# Side-chain changes in a nanobody designed against ferrous iron transport protein A

The starting design is a nanobody (VHH) modelled against one face of ferrous iron transport protein A from Clostridia. No binding was measured: every structure and effect described here comes from computational prediction.

Target sequence: MPISMATVGTAYTIKKISGNTEVRSHLKSMGFNEGTEVKLITQLDGDVIIHVKESRVAINKDQARHILV

Starting nanobody: QVQLVESGGGLVQPGGSLRLSCAASRSISELNTAGWYRQAPGKERESVASHYSDGYKIYADSVKGRFTISRDNAKNTVYLQMNSLKPEDTAVYYCTTYEYGSADFSWGQGTQVTVSS

Co-folded model of the target and the binder:
């Protein structure tokens, strides 16, 4: 399921990063890779805050749909 | 907490252009994202454009092809160039940023954009 549909505060492991090459490259640069643990922290209409690799980062909701857990 | 100061709003006729500026109180290279939201009277706040630290940009479908977001790292400033403005673009425009590891987004006070004949 996309991380944008996940339970806030629960840890998940990334199974797949979908999307075109540009989207995948952008998500990788933000720390999202297959096998990486992530946690959805909060949602703002249009963006999400995700804990990944000991940091919190923001990404757009449309990008978050490409992070499959 | 980073402080944000917006400028460049105003009254403009349909088809006109405006350039919004957002000056940040610290280096924008420390920001994961910098972007623009807008809120029209009686409507929910919506994302307009976002510029990520790796150069990736996102626009709302309603503004694609008309609005361009950019950064000037030397000036710690984020810009929104708005062309071909429509009455539907009338809103208060807010600059937003997210600093890595922060608990929440940082917001400016907003600048009014009014598109009317």

Residues are numbered sequentially along each chain, without an antibody numbering scheme, and all changes are made in the binder.

The binder's CDR3 lies across the target's strands. Binder Y98 packs against target I49, R56, V57 and A58, Y100 rests on target V57, and G101 forms a backbone hydrogen bond with target R56. From CDR1, N32 reaches the backbone of target A58. In CDR2, Y52, D54 and Y56 meet the target helix bearing H26, while I58 touches target N60. On the opposite side, binder F105 and framework residues Y37 and W107 meet the target loop around L44.

## 1. F105Y

Following F105Y, the complex is predicted to show impaired binding. In CDR3, F105 packs against target L44, D47, I49 and A58. Tyrosine keeps the hydrophobic partners but loses D47, and binder Y37 loses its hydrogen bond to the backbone of target D45. The added hydroxyl gains no polar partner and may fit poorly in this largely nonpolar site. F105 stays.

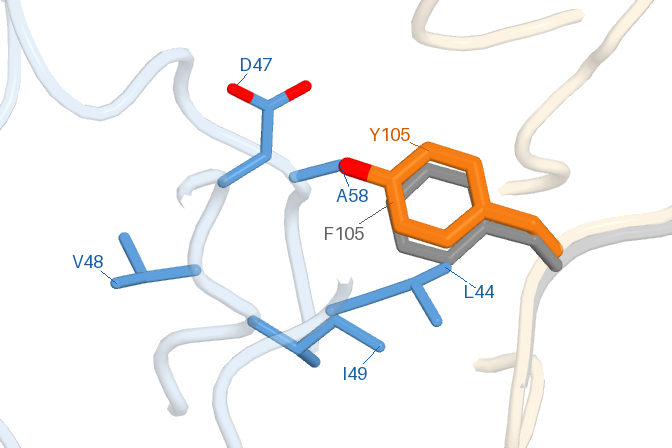
F105Y near target L44, D47, I49 and A58, with the old side chain in gray, the new one in orange and target residues in blue. These views use one predicted model apiece and draw its polar contacts as dashes; a bond that most other predictions lack is treated as absent in the text.

## 2. Y98A

For Y98A, the predicted effect on binding is unfavorable. The CDR3 tyrosine spans target I49, R56, V57 and A58, whereas the alanine mutant cannot be placed reliably on the target. A methyl group presumably leaves most of this strand surface uncovered. The starting design remains the best design so far.

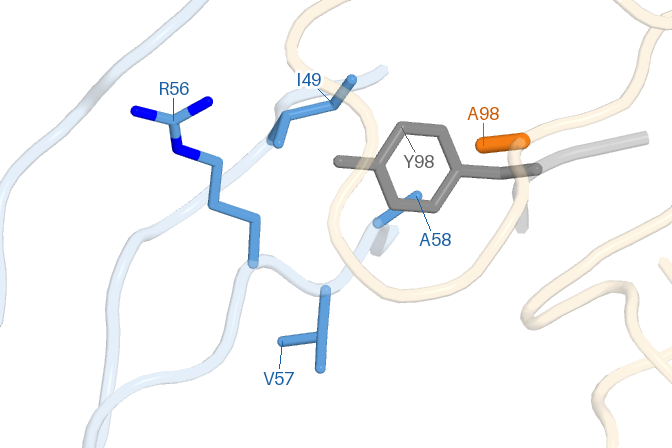
Y98A with target I49, R56, V57 and A58.

## 3. S53Y

The S53Y mutant is predicted to bind less avidly than the best design so far. S53, in CDR2, only grazes target M30, and tyrosine there leaves the binding arrangement uncertain. A large ring may lack room between the interface residues on either side, binder Y52 and D54, although no contacts are available to confirm this. Serine is kept.

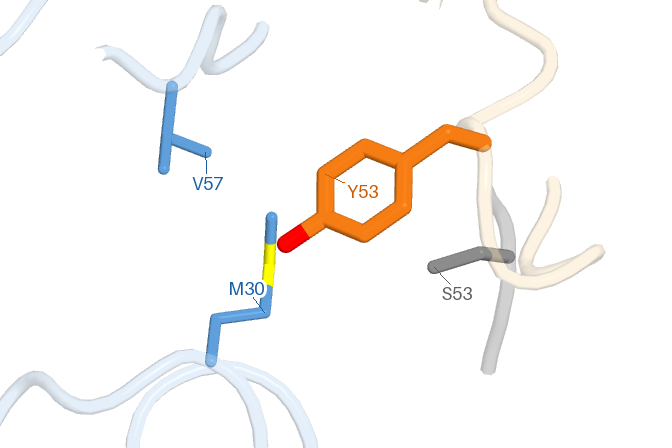
S53Y beside target M30 and V57.

## 4. Y100H

The model suggests that Y100H leaves affinity lower than before. Y100, in CDR3, lies against target V57; with histidine, no dependable complex emerges. The shorter, polar and mostly uncharged ring may cover the valine less well while offering little in return. The change is dropped.

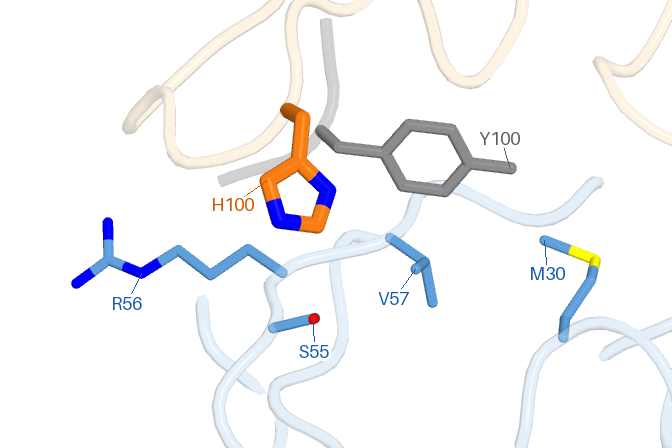
Y100H near target M30, S55, R56 and V57.

## 5. Y98R

Predicted binding with Y98R worsens sharply. The tyrosine's packing across target I49, R56, V57 and A58 gives way to an unresolved binding mode. Arginine is long but lacks a broad aromatic face, and it would bring a positive charge close to target R56. Together with Y98A, this suggests that the site needs a large, uncharged packing surface. Y98 stays.

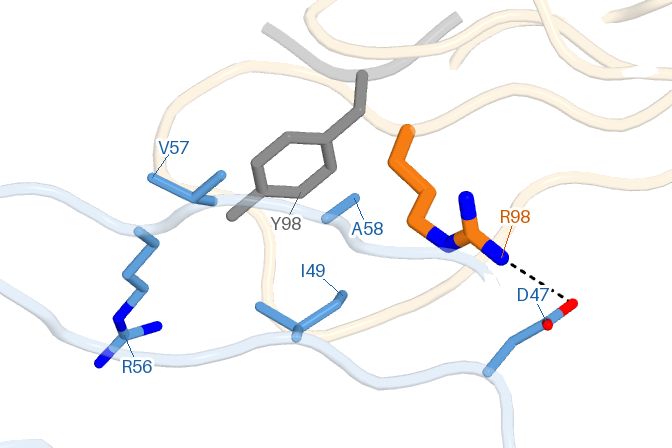
Y98R with target D47, I49, R56, V57 and A58.

## 6. Y100E

Computed binding after Y100E deteriorates markedly. The ring that covers target V57 is gone, and the mutant has no well-defined position on the target. Glutamate offers little nonpolar surface and puts a negative charge in the neighborhood of target E54, which may be why it fares worse than histidine. The starting design is retained.

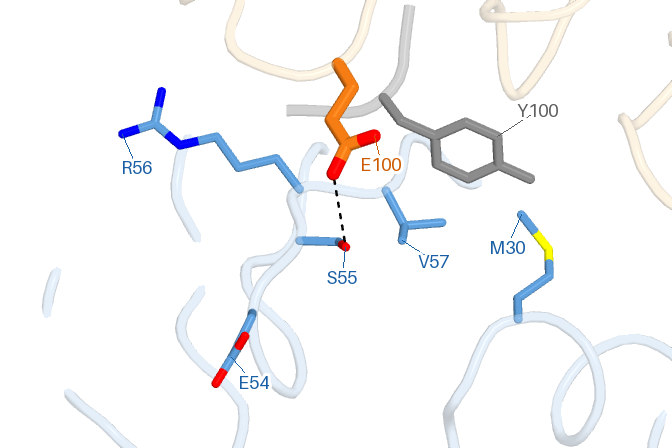
Y100E near target M30, E54, S55, R56 and V57.

## 7. L31F

Following L31F, the complex is predicted to show improved binding. Neither residue at this CDR1 position makes a lasting contact with the target. Elsewhere, binder Y37 moves its hydrogen bond from the backbone of target D45 to that of G46, and binder Y52 gains packing against target Q63. Phenylalanine may act indirectly by shaping the loop, but the contacts do not establish a cause. L31F is carried forward.

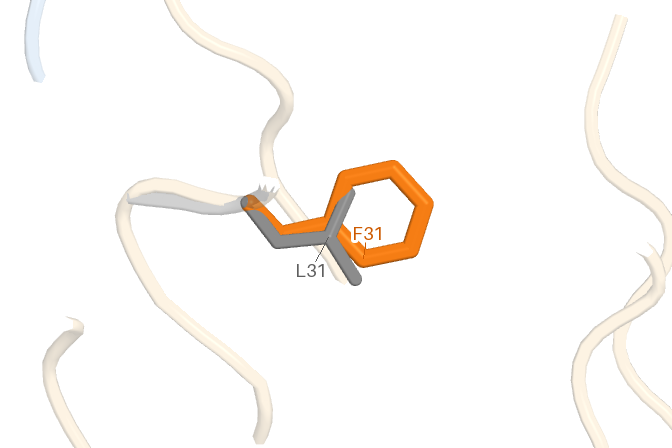
L31F, with no target residue close enough to be drawn.

## 8. N32L

For N32L, the predicted effect is strongly unfavorable. N32, in CDR1, packs against target V57 and A58 and hydrogen-bonds to the A58 backbone. The leucine mutant yields no trustworthy arrangement. Leucine is similar in size but cannot form a side-chain hydrogen bond, so it would probably leave a polar group on the target strand unsatisfied. The L31F design remains the best so far.

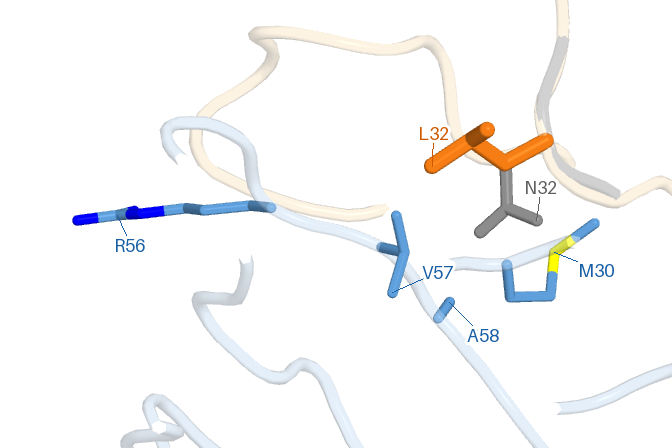
N32L laid onto the earlier design's pose, with target M30, R56, V57 and A58.

## 9. I58R

The I58R mutant is expected to bind more avidly than the best design so far. In CDR2, isoleucine touches only target N60. Arginine keeps that contact and reaches on to target D62, forming a salt bridge. Binder S50 and Y52 gain hydrogen bonds to target N60, while Y37 loses its bond to target G46. A long, basic side chain appears well suited to this polar, acidic edge. The best design so far becomes L31F/I58R.

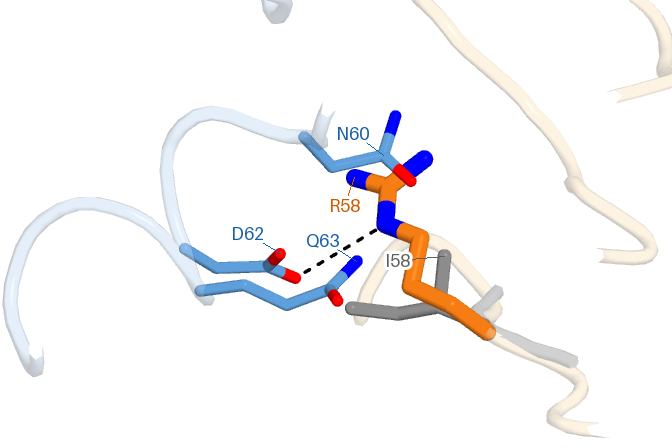
I58R with target N60, D62 and Q63.

## 10. D54S

The model suggests that D54S leaves affinity much lower than before. D54, in CDR2, hydrogen-bonds to target H26 and S29 and packs against H26 and M30. Serine merely brushes H26 and S29, and binder Y52 trades packing on target Q63 for M30. Serine has neither the reach nor the charge of the carboxylate, which plausibly weakens the hold on this helix. D54 is kept.

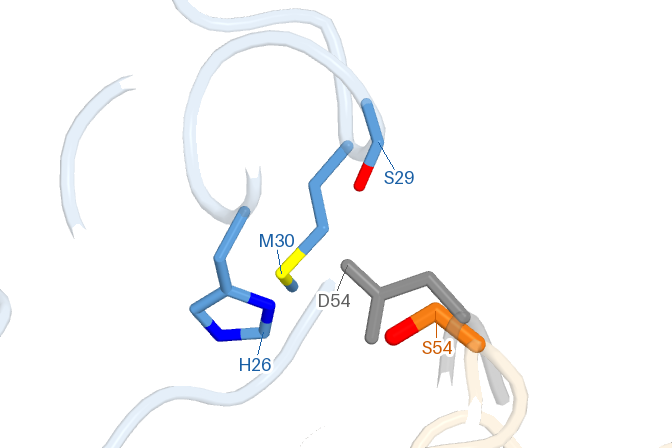
D54S beside target H26, S29 and M30.

## 11. N32L

Predicted binding with N32L, now in the L31F/I58R background, worsens greatly. The binder shifts on the target: L32 packs against target R56, giving up the asparagine's contacts with V57 and A58, including the backbone hydrogen bond. Binder T33 and Y52 move onto target A58, while binder S47 and S50 lose their hydrogen bonds to target N60. This suggests that N32 helps set the binder's register along the strand, and it stays.

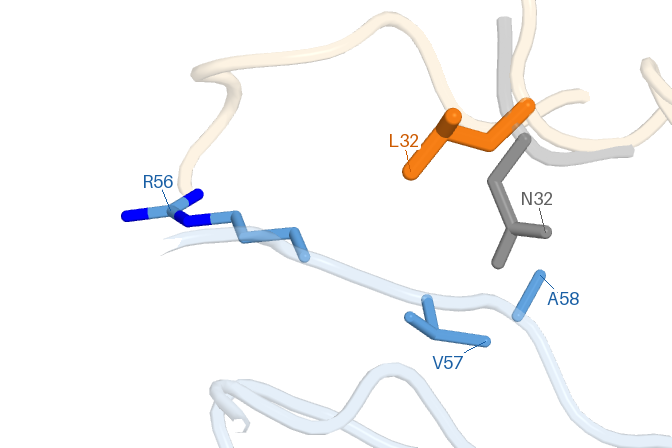
N32L with the old binder laid onto the new pose, near target R56, V57 and A58.

## 12. S102R

Computed binding after S102R deteriorates. S102, in CDR3, makes only glancing contact with target R56. Arginine skims target I49 as well but forms no firm interaction. Repulsion from target R56 is possible, though such sparse contacts leave the result largely unexplained. L31F/I58R remains the best design so far.

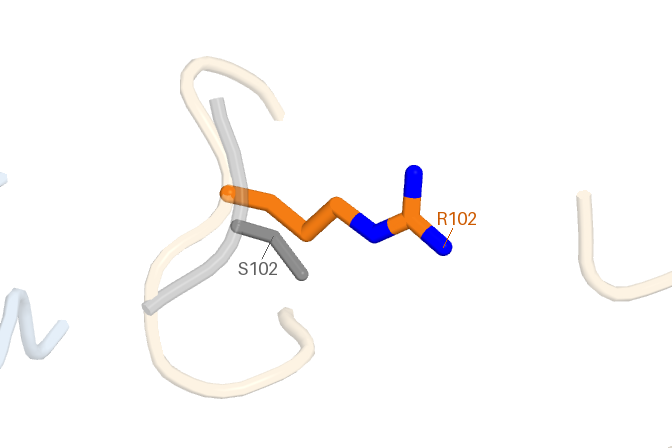
S102R, with no target residue near enough to be drawn.

## 13. Y100R

Following Y100R, the complex is predicted to show improved binding. Arginine packs against target V57, as tyrosine does. Binder Y37 gains hydrogen bonds to the backbone of target G46 and D47, while binder S50 and Y52 lose bonds to target N60 and binder Y56 leaves target Q63.

R100 forms no salt bridge, but the contrast with glutamate suggests that positive charge suits this region, provided the side chain can still cover V57. The best design so far becomes L31F/I58R/Y100R.

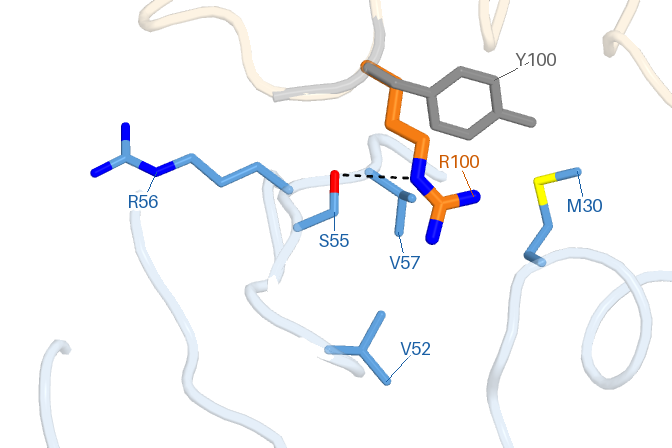
Y100R near target M30, V52, S55, R56 and V57.

## 14. D54S

For D54S in the L31F/I58R/Y100R background, the predicted effect is strongly unfavorable. The hydrogen bonds to target H26 and S29 disappear, leaving only a faint contact with H26. Binder Y52 picks up target M30 and a bond to target N60, while binder R58 loses its own bond to N60. As in mutant 10, the neighbors seem unable to make up for the missing carboxylate. D54 stays.

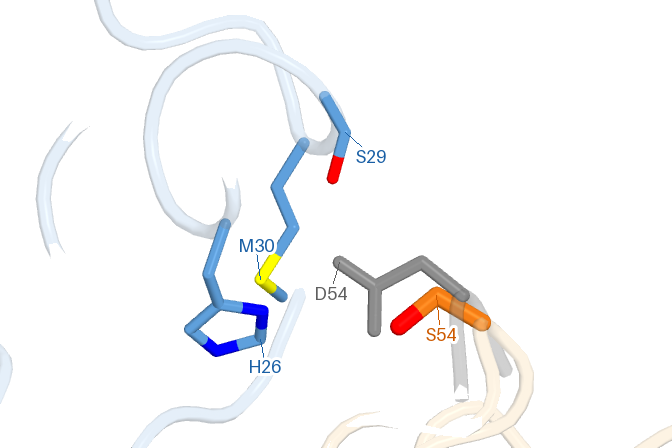
D54S with target H26, S29 and M30.

## 15. N32D

The N32D mutant is predicted to bind less avidly than the best design so far. Aspartate loses the hydrogen bond to the backbone of target A58 and only grazes target M30 and V57. Binder R58 also loses its bond to target N60. Aspartate has nearly the shape of asparagine but, like leucine, lacks a side-chain hydrogen-bond donor, so the amide NH2 is probably what this site needs. N32 is retained.

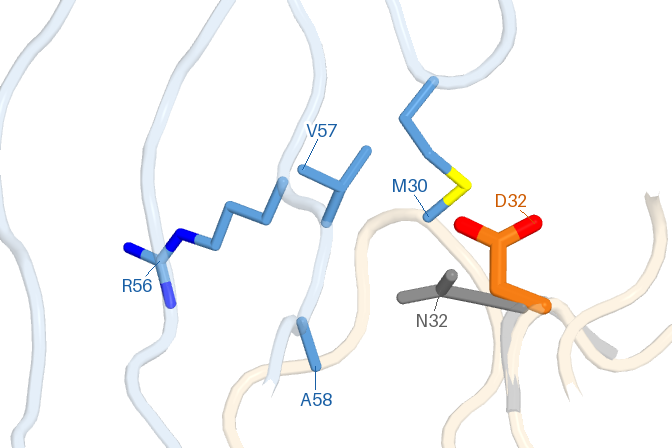
N32D near target M30, R56, V57 and A58.

## 16. R100F

The model suggests that R100F leaves affinity far lower than before. Phenylalanine still packs against target V57, but binder Y37 loses its packing on target G46 and its bonds to the G46 and D47 backbone. Covering the valine therefore seems insufficient by itself. The loss of positive charge may matter, although the local contacts do not account for so large an effect. R100 is kept.

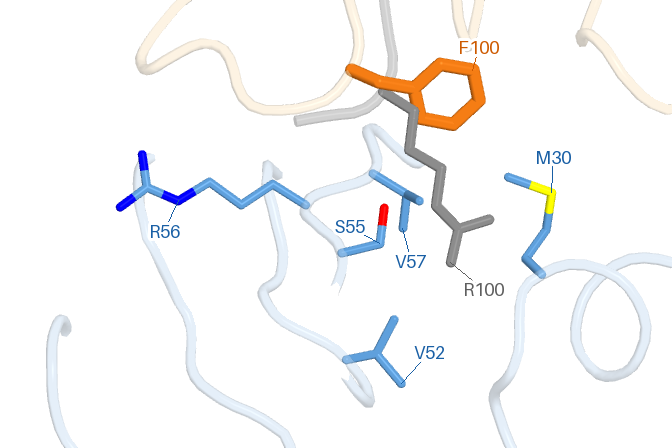
R100F with target M30, V52, S55, R56 and V57.

## 17. D104G

Predicted binding with D104G worsens. D104, in CDR3, lightly touches target L44 and I49, and glycine keeps only a trace of contact with I49. Binder Y37 exchanges its backbone bonds at target G46 and D47 for packing on L44, while binder S50 and Y52 regain bonds to target N60. Glycine may loosen the loop next to binder F105, an indirect cost that the contacts cannot confirm. The change is discarded.

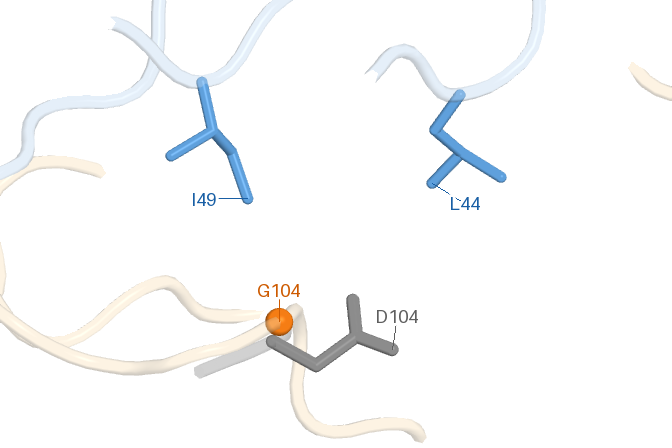
D104G beside target L44 and I49.

## 18. D54N

Computed binding after D54N deteriorates substantially. Asparagine still hydrogen-bonds to target H26 and S29 and adds a bond to the H26 backbone, but the aspartate's packing against H26, S29 and M30 is lost. Binder Y37 also slips from target G46 toward D45. Hydrogen bonding alone thus appears inadequate. Both serine and asparagine remove the negative charge, which may be important beside a histidine that can be protonated. D54 stays.

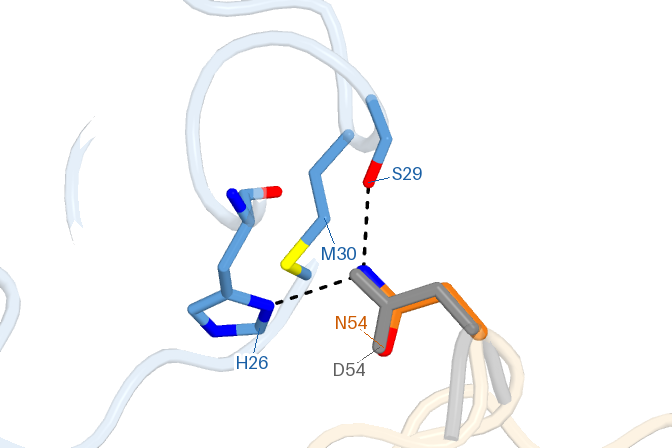
D54N with target H26, S29 and M30.

## 19. Y52Q

Following Y52Q, the complex is predicted to show severely impaired binding. Y52, in CDR2, packs against target H26, I59 and Q63 and hydrogen-bonds to Q63 and the N60 backbone. With glutamine, the binder has no reliable placement. A flexible amide can form hydrogen bonds but probably cannot replace the rigid ring that bridges the target's helices and strand. Y52 is retained.

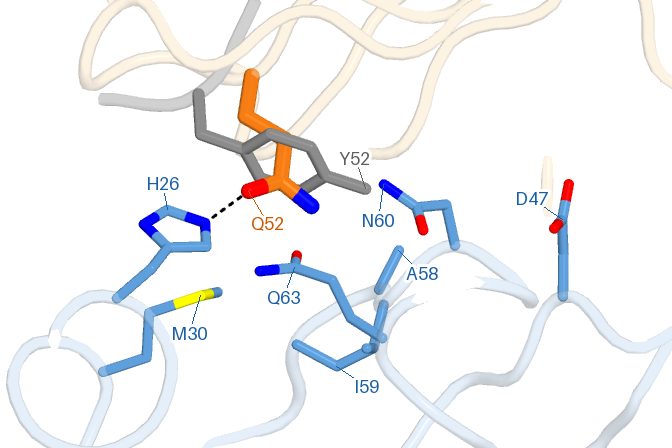
Y52Q among target H26, M30, A58, I59, N60 and Q63.

## The resulting design

The best design overall is L31F/I58R/Y100R. It is predicted to bind far better than the starting nanobody, with moderate confidence in the modelled interface.

Final nanobody: QVQLVESGGGLVQPGGSLRLSCAASRSISEFNTAGWYRQAPGKERESVASHYSDGYKRYADSVKGRFTISRDNAKNTVYLQMNSLKPEDTAVYYCTTYERGSADFSWGQGTQVTVSS

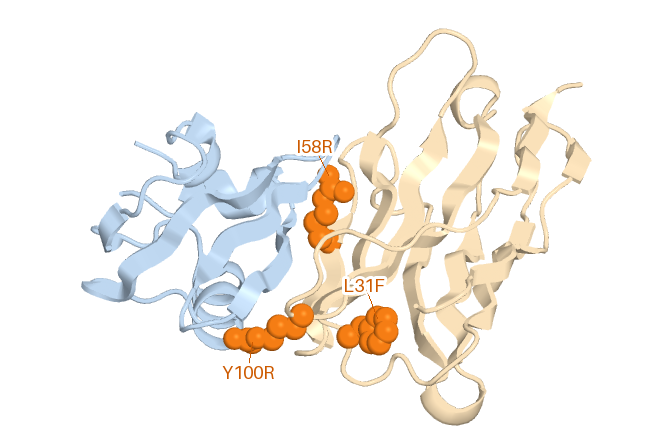
The final complex, with the target in pale blue, the binder in pale orange and the side chains that differ from the start as orange spheres.

## What this target wants from a binder

On the target's strands, the predictions favor aromatic packing combined with bonds to the backbone. Binder Y98 covers target I49 and R56 through A58, and F105 occupies the adjoining patch at target L44 and I49. Binder N32 supplies an amide for the backbone of target A58, and G101 pairs with the backbone of target R56.

At the target's helices, they favor tyrosine at binder position 52, combining packing with hydrogen bonds, and aspartate at 54, facing target H26 and S29. Arginine is preferred at binder 58, where it pairs with target D62, and at 100, where it lies over target V57. Phenylalanine is preferred to leucine at binder 31, apparently for indirect reasons. The framework also takes part, with Y37 and R45 engaging the target's D45 to D47 segment and S47 bonding to target N60, although these positions are not varied.

The predictions disfavor removing the ring at binder 52 or 98, the amide at 32 or the negative charge at 54. They also count against glutamate, histidine or phenylalanine at 100, larger side chains at the lightly contacting positions 53 and 102, glycine at 104 and an added hydroxyl at 105. Even close substitutions such as N32D, D54N and F105Y lower predicted binding, so this surface appears to select for charge and hydrogen-bonding character as well as shape.